# Reading an antibody interface on a cytochrome c domain

The binder covers a surface of helices and loops on a cytochrome c domain-containing protein from Actinomycetota, where acidic side chains and arginines lie alongside hydrophobic residues.

Target sequence: MRPHPLFAIAALLLAGACAGSPPPVPGADSGTADPVLVEGRGVWARSCSSCHAPDGSGGRGPSLRAMVERFPDSIDQMALVTEGRRGMPAFGGRYSDAEILAVVRYTREVLGTAPHPAGS

Starting antibody Fv, heavy and light chains: VH: EVQLVESGAEVKKPGSSVKVSCKASGGTSSSPTQSWVRQAPGQGLEWMGRILRTIGLQRYAQKFQGRVTITADESTSTAYMELSSLRSEDTAVYYCARPSGDGDFDTLAYWGQGTTVTVSS VL: QSALTQPASVSGSLGQSVTISCTGTSSNIGGYDDVSWYQQHPGKAPNLMIDDTNRASGVSNRFSGSKSGNTASLTISGLQAEDEADYYCSSYDSKSPIVFGGGTKLTVL

Residues are numbered sequentially along each chain, not by an antibody scheme. None of these binders was made or tested, so all structures and binding effects are predictions. Each variant is built on and compared with the baseline, the best design so far.

## 1. Heavy T33S and light D33S

What happens when serine replaces both heavy T33 in CDR-H1 and light D33 in CDR-L1?

Predicted binding is weaker, and the baseline stays. Heavy T33 hydrogen-bonds to target E83 and rests against it, while light D33 only grazes target R85. The variant has no reliable modelled placement. Losing threonine's methyl group may loosen the fit, but the mutations cannot be judged separately.

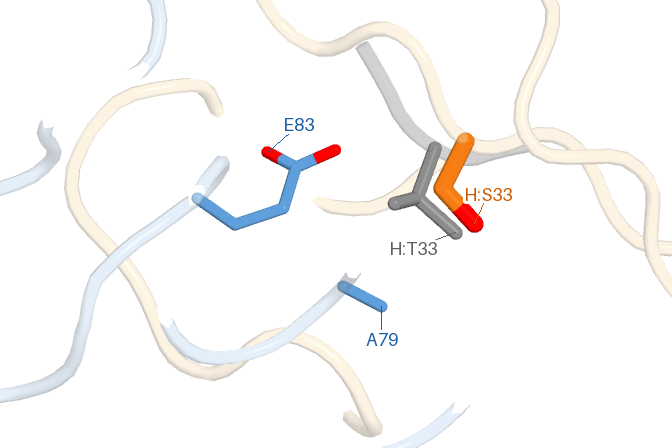
Heavy T33S is shown near target A79 and E83, with the old side chain gray, the new one orange and target residues blue. Only one of the repeated predictions is pictured each time, with dashes for its possible hydrogen bonds; some don't hold up in repeat predictions, and the text doesn't count them.

## 2. Heavy F105M

Can methionine stand in for heavy F105 in CDR-H3?

The swap brings a predicted loss and is dropped. Phenylalanine lies against target A79, L80 and E83, and its rigid ring probably covers this patch better than a flexible chain. How the variant would sit is uncertain.

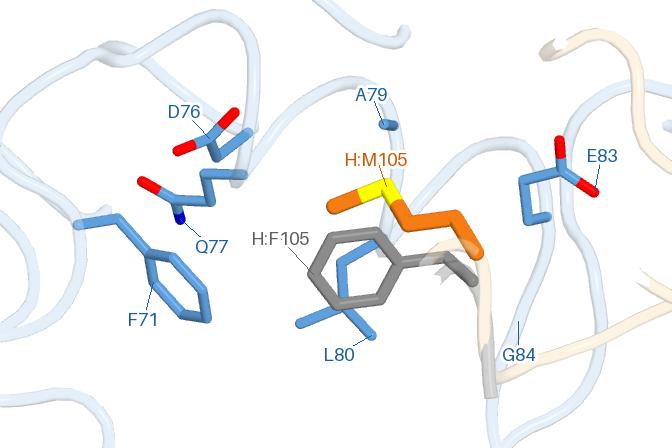
Heavy F105M is overlaid on the earlier design's pose, near target F71, A79, L80 and E83.

## 3. Heavy L52I

What does isoleucine do in place of heavy L52 in CDR-H2?

It weakens predicted binding, so leucine stays. Leucine contacts target M78, and the variant cannot be placed with confidence. Isoleucine branches closer to the backbone, which may fit poorly in this baseline's arrangement.

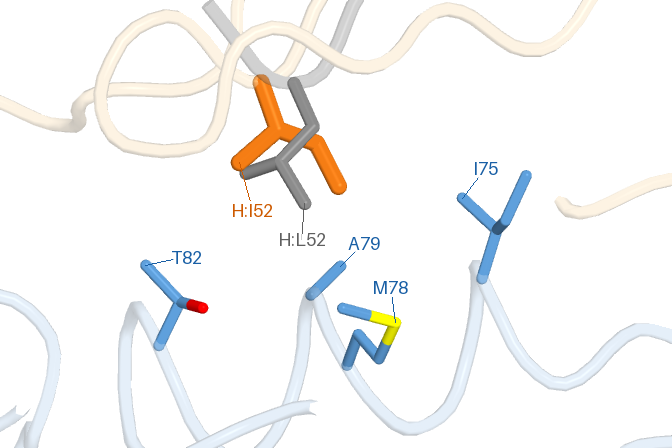
Heavy L52I is shown with target I75, M78, A79 and T82.

## 4. Heavy P32K

How does lysine compare with proline at heavy position 32 in CDR-H1?

The predicted gain is large, and this variant becomes the baseline. Proline rested against target T82 and E83. Lysine lies along target T82 and G92, hydrogen-bonds to the G92 backbone and forms a salt bridge with D97, while its own backbone bonds to E83. Its reach, positive charge and backbone NH, which proline lacks, plausibly all help.

Elsewhere, the backbones of heavy F105 and light Y32 gain hydrogen bonds to target G84 and R85, respectively, while CDR-H2 loses packing against target I75 and M78.

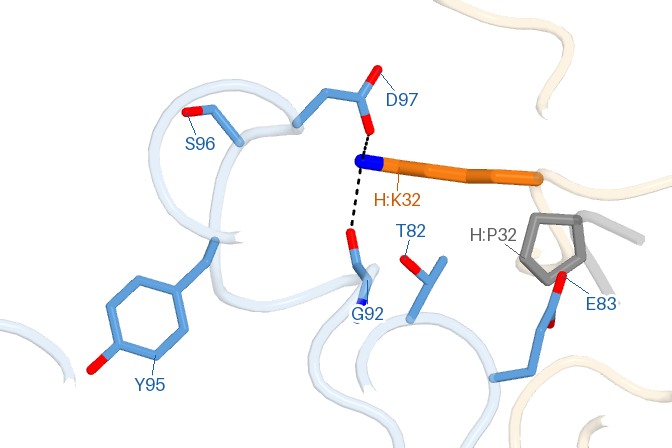
Heavy P32K is shown with target T82, E83, G92 and D97.

## 5. Heavy T33R

What follows when heavy T33 becomes arginine?

Predicted binding is far weaker, and threonine is kept. Threonine hydrogen-bonds to target E83 through both side chain and backbone, whereas the variant has no dependable pose. Arginine complements glutamate in charge but is probably too long for such close quarters.

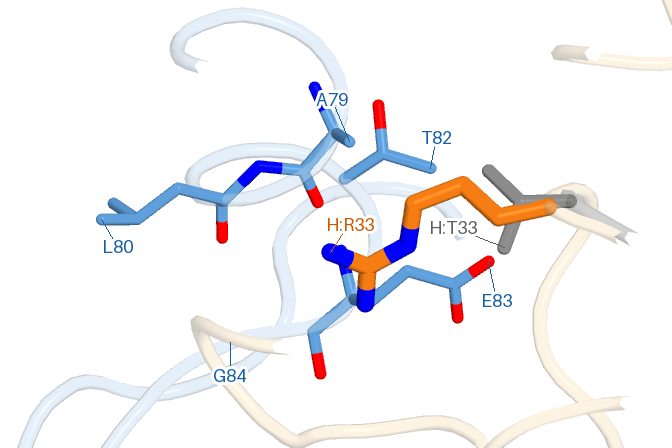
Heavy T33R is overlaid on the earlier design's pose, near target A79, T82 and E83.

## 6. Heavy R50N and light D34I

What is the effect of removing two charges, through heavy R50N in CDR-H2 and light D34I in CDR-L1?

Predicted binding is about the same, and neither mutation is kept. Heavy N50 loses arginine's salt bridge to target D76. Light I34 loses aspartate's bridge to target R86 but lies against R85 and R86. CDR-H2 also regains contact with target I75 and M78, so added packing may offset the lost charge pairs.

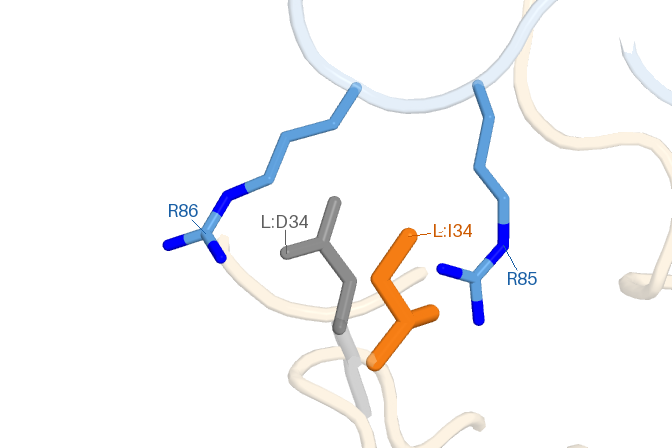
Light D34I is shown with target R85 and R86.

## 7. Heavy G103L

How does the design respond to leucine at heavy G103 in CDR-H3?

There is a predicted loss, so glycine remains. Both residues only skim the target around E83 to R85. Heavy L52 regains target M78, but light Y32 loses its backbone bond to target R85, and light D34 its salt bridge to target R86. The added bulk may disturb how the light chain meets this loop.

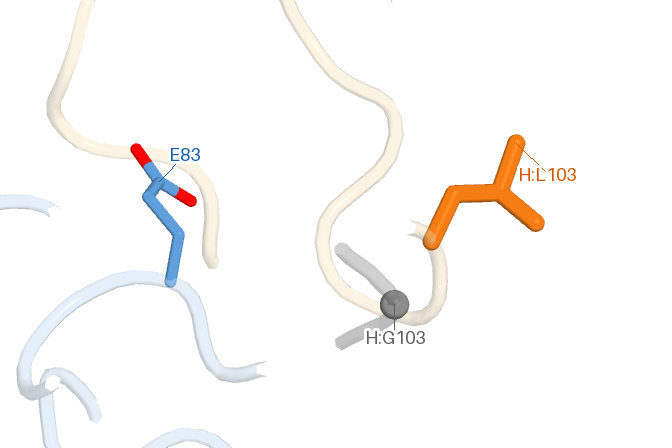
Heavy G103L is shown with target E83.

## 8. Heavy L52I

What does heavy L52I do now that heavy K32 is present?

Predicted binding is stronger, and isoleucine joins the baseline. Here leucine only brushes target M78, T82 and D97. Isoleucine settles against the hydrophobic M78 and A79, and heavy I55 also recovers contact with M78.

The same mutation gave a predicted loss before heavy P32K. That change apparently shifts the interface enough to suit a different side-chain shape.

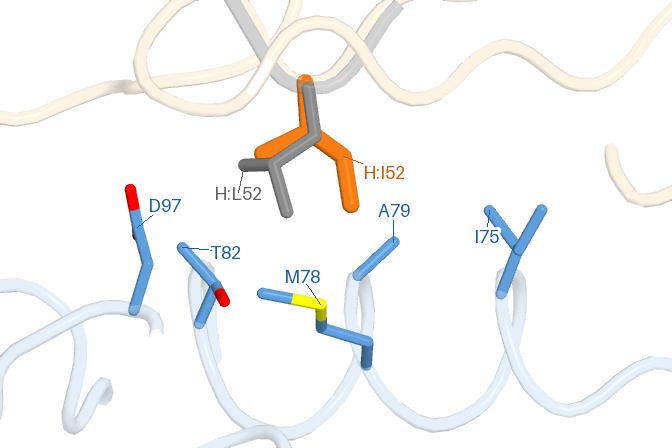
Heavy L52I is shown with target I75, M78, A79, T82 and D97.

## 9. Heavy I52V

What if heavy I52 is shortened to valine?

A large predicted loss follows, and isoleucine stays. Valine scarcely reaches target M78 and gives up A79, although heavy F105 gains contact with target R85. Both side chains branch at the same point, so isoleucine's extra carbon seems to supply the necessary reach.

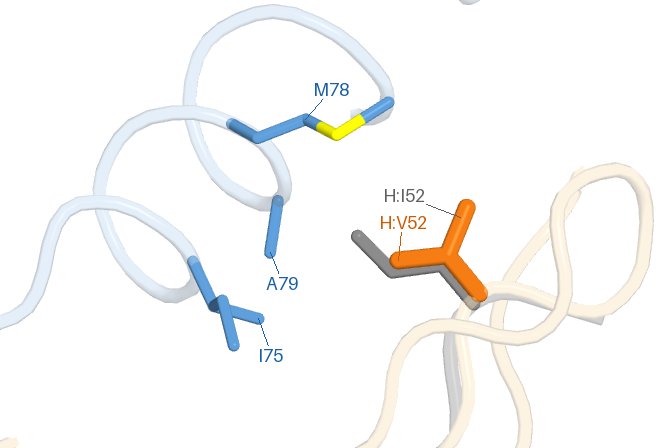
Heavy I52V is shown with target I75, M78 and A79.

## 10. Heavy D106P and light P97A

What comes of pairing heavy D106P in CDR-H3 with light P97A in CDR-L3?

The pair yields a predicted gain, and both enter the baseline. Heavy position 106 makes no consistent target contact before or after, and light A97 touches target D76 less than proline did.

Elsewhere, heavy R50 meets target A79, heavy L57 meets target L101, and heavy G103 bonds backbone to backbone with target E83. Heavy D104 loses contacts with target R85 and R86, as does heavy F105 with E83. The benefit may come indirectly from loop shape, and neither mutation can be credited alone.

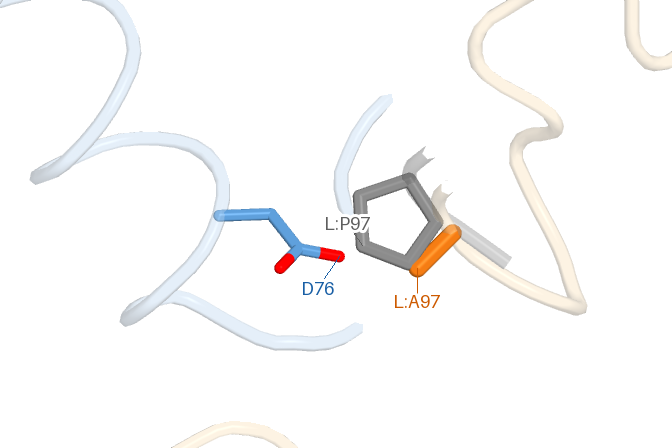
Light P97A is shown with target D76.

## 11. Heavy D102Y

Does tyrosine at heavy D102 in CDR-H3 alter the prediction?

Predicted binding hardly moves, so aspartate stays. Either residue only grazes target E83, suggesting that the ring finds little to engage. Heavy I55 loses contact with target L101 at no evident cost.

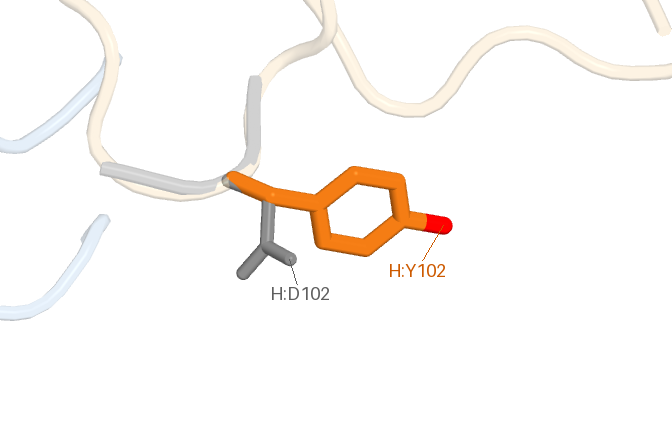
Heavy D102Y is shown with no target residue close enough to draw.

## 12. Heavy T33N

How does asparagine fare in place of heavy T33?

Predicted binding is weaker, and the mutation is set aside. Asparagine preserves the hydrogen bonds and packing with target E83 and adds contact with A79. Heavy I55 gains a backbone bond to target D97, while heavy F105 loses target F71. These contacts do not clearly explain the result.

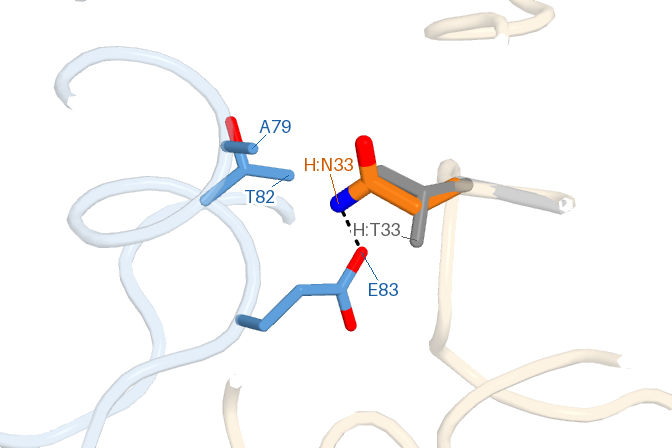
Heavy T33N is shown with target A79, T82 and E83.

## 13. Heavy R59S

What happens when serine replaces heavy R59 in CDR-H2?

The prediction is essentially level, and arginine remains. Its salt bridges to target D73 and D76 give way to serine's hydrogen bond with D76 and packing against D73 and I75. Heavy I52 gains target I75, while heavy I55 and L57 lose hydrophobic contacts. A small polar residue appears able to substitute for the charge here.

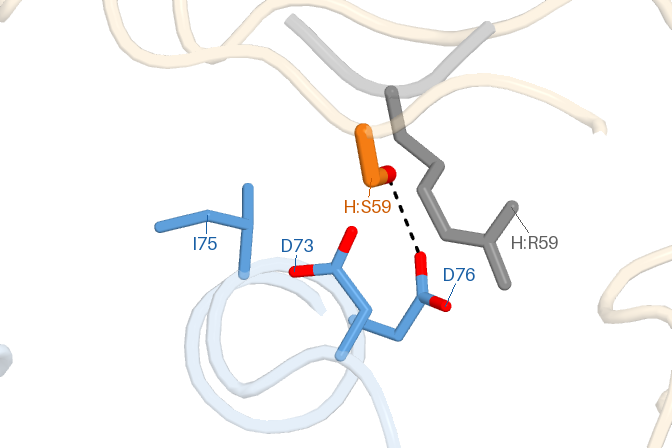
Heavy R59S is shown with target D73, I75 and D76.

## 14. Light S94G

What does glycine do at light S94 in CDR-L3?

It makes predicted binding much weaker, so serine is retained. Serine sits against target R70, and the variant's placement is unresolved. Losing that contact, making the loop more flexible, or both could be responsible.

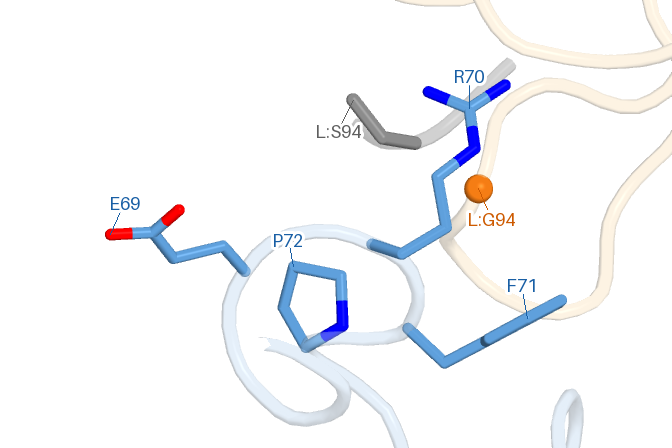
Light S94G is overlaid on the earlier design's pose, near target E69, R70, F71 and P72.

## 15. Light G31R

How does arginine compare with light G31 in CDR-L1?

There is no clear predicted change, and glycine stays. Both hydrogen-bond to target R70 through their backbone, which probably explains why the side chain matters little. Heavy F105 loses contact with target F71.

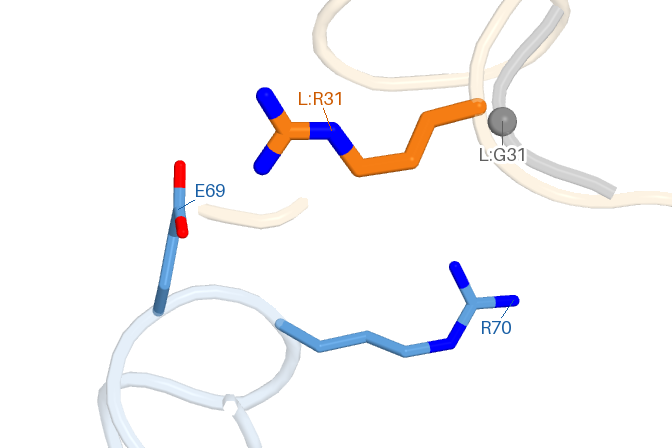
Light G31R is shown with target E69 and R70.

## 16. Light Y92V

What results from replacing light Y92 in CDR-L3 with valine?

The predicted loss is large, and the baseline stands. Tyrosine lies against target F71 and D76 and hydrogen-bonds to D76. No trustworthy pose emerges with valine, plausibly because it lacks both the ring's reach and the hydroxyl.

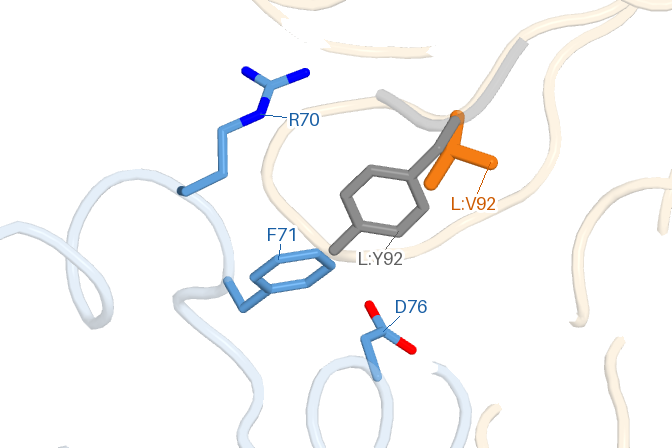
Light Y92V is overlaid on the earlier design's pose, near target R70, F71 and D76.

## What this target wants from a binder

The best design is variant 10, carrying heavy P32K, L52I and D106P with light P97A. Its interface is modelled with confidence, and its predicted binding is far stronger than the starting design's.

Final sequence: VH: EVQLVESGAEVKKPGSSVKVSCKASGGTSSSKTQSWVRQAPGQGLEWMGRIIRTIGLQRYAQKFQGRVTITADESTSTAYMELSSLRSEDTAVYYCARPSGDGDFPTLAYWGQGTTVTVSS VL: QSALTQPASVSGSLGQSVTISCTGTSSNIGGYDDVSWYQQHPGKAPNLMIDDTNRASGVSNRFSGSKSGNTASLTISGLQAEDEADYYCSSYDSKSAIVFGGGTKLTVL

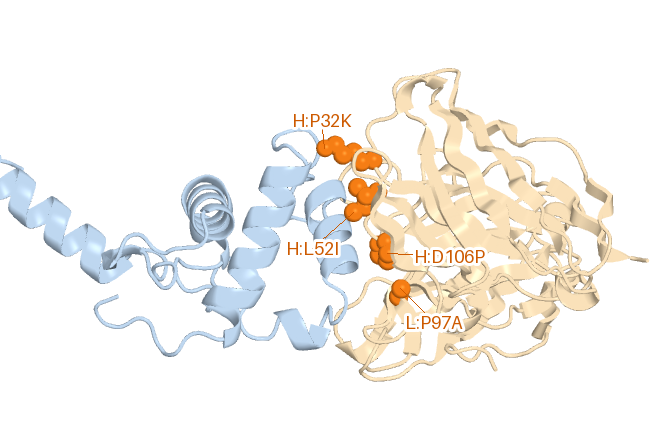
The final complex is shown with the target pale blue, the binder pale orange and side chains that differ from the start as orange spheres.

The predictions favor lysine at heavy 32, reaching target G92 and D97, and threonine at heavy 33, fitted against target E83. With that lysine present, they favor isoleucine at heavy 52 against target M78. Aromatic rings are preferred at heavy 105, over target A79 and L80, and at light 92, where tyrosine also bonds to target D76. Glycine suits heavy 103 beside the target's loop, and serine suits light 94 against target R70. Heavy P106 and light A97 are supported only as a pair.

In the final model, heavy R50 and R59 pair with target aspartates, and light D33, D34 and D52 with target arginines, though some of these bridges can be traded for other contacts with little predicted change. The predictions argue against arginine or asparagine at heavy 33, bulk at heavy 103, shortening heavy 52, glycine at light 94, and removing either aromatic ring.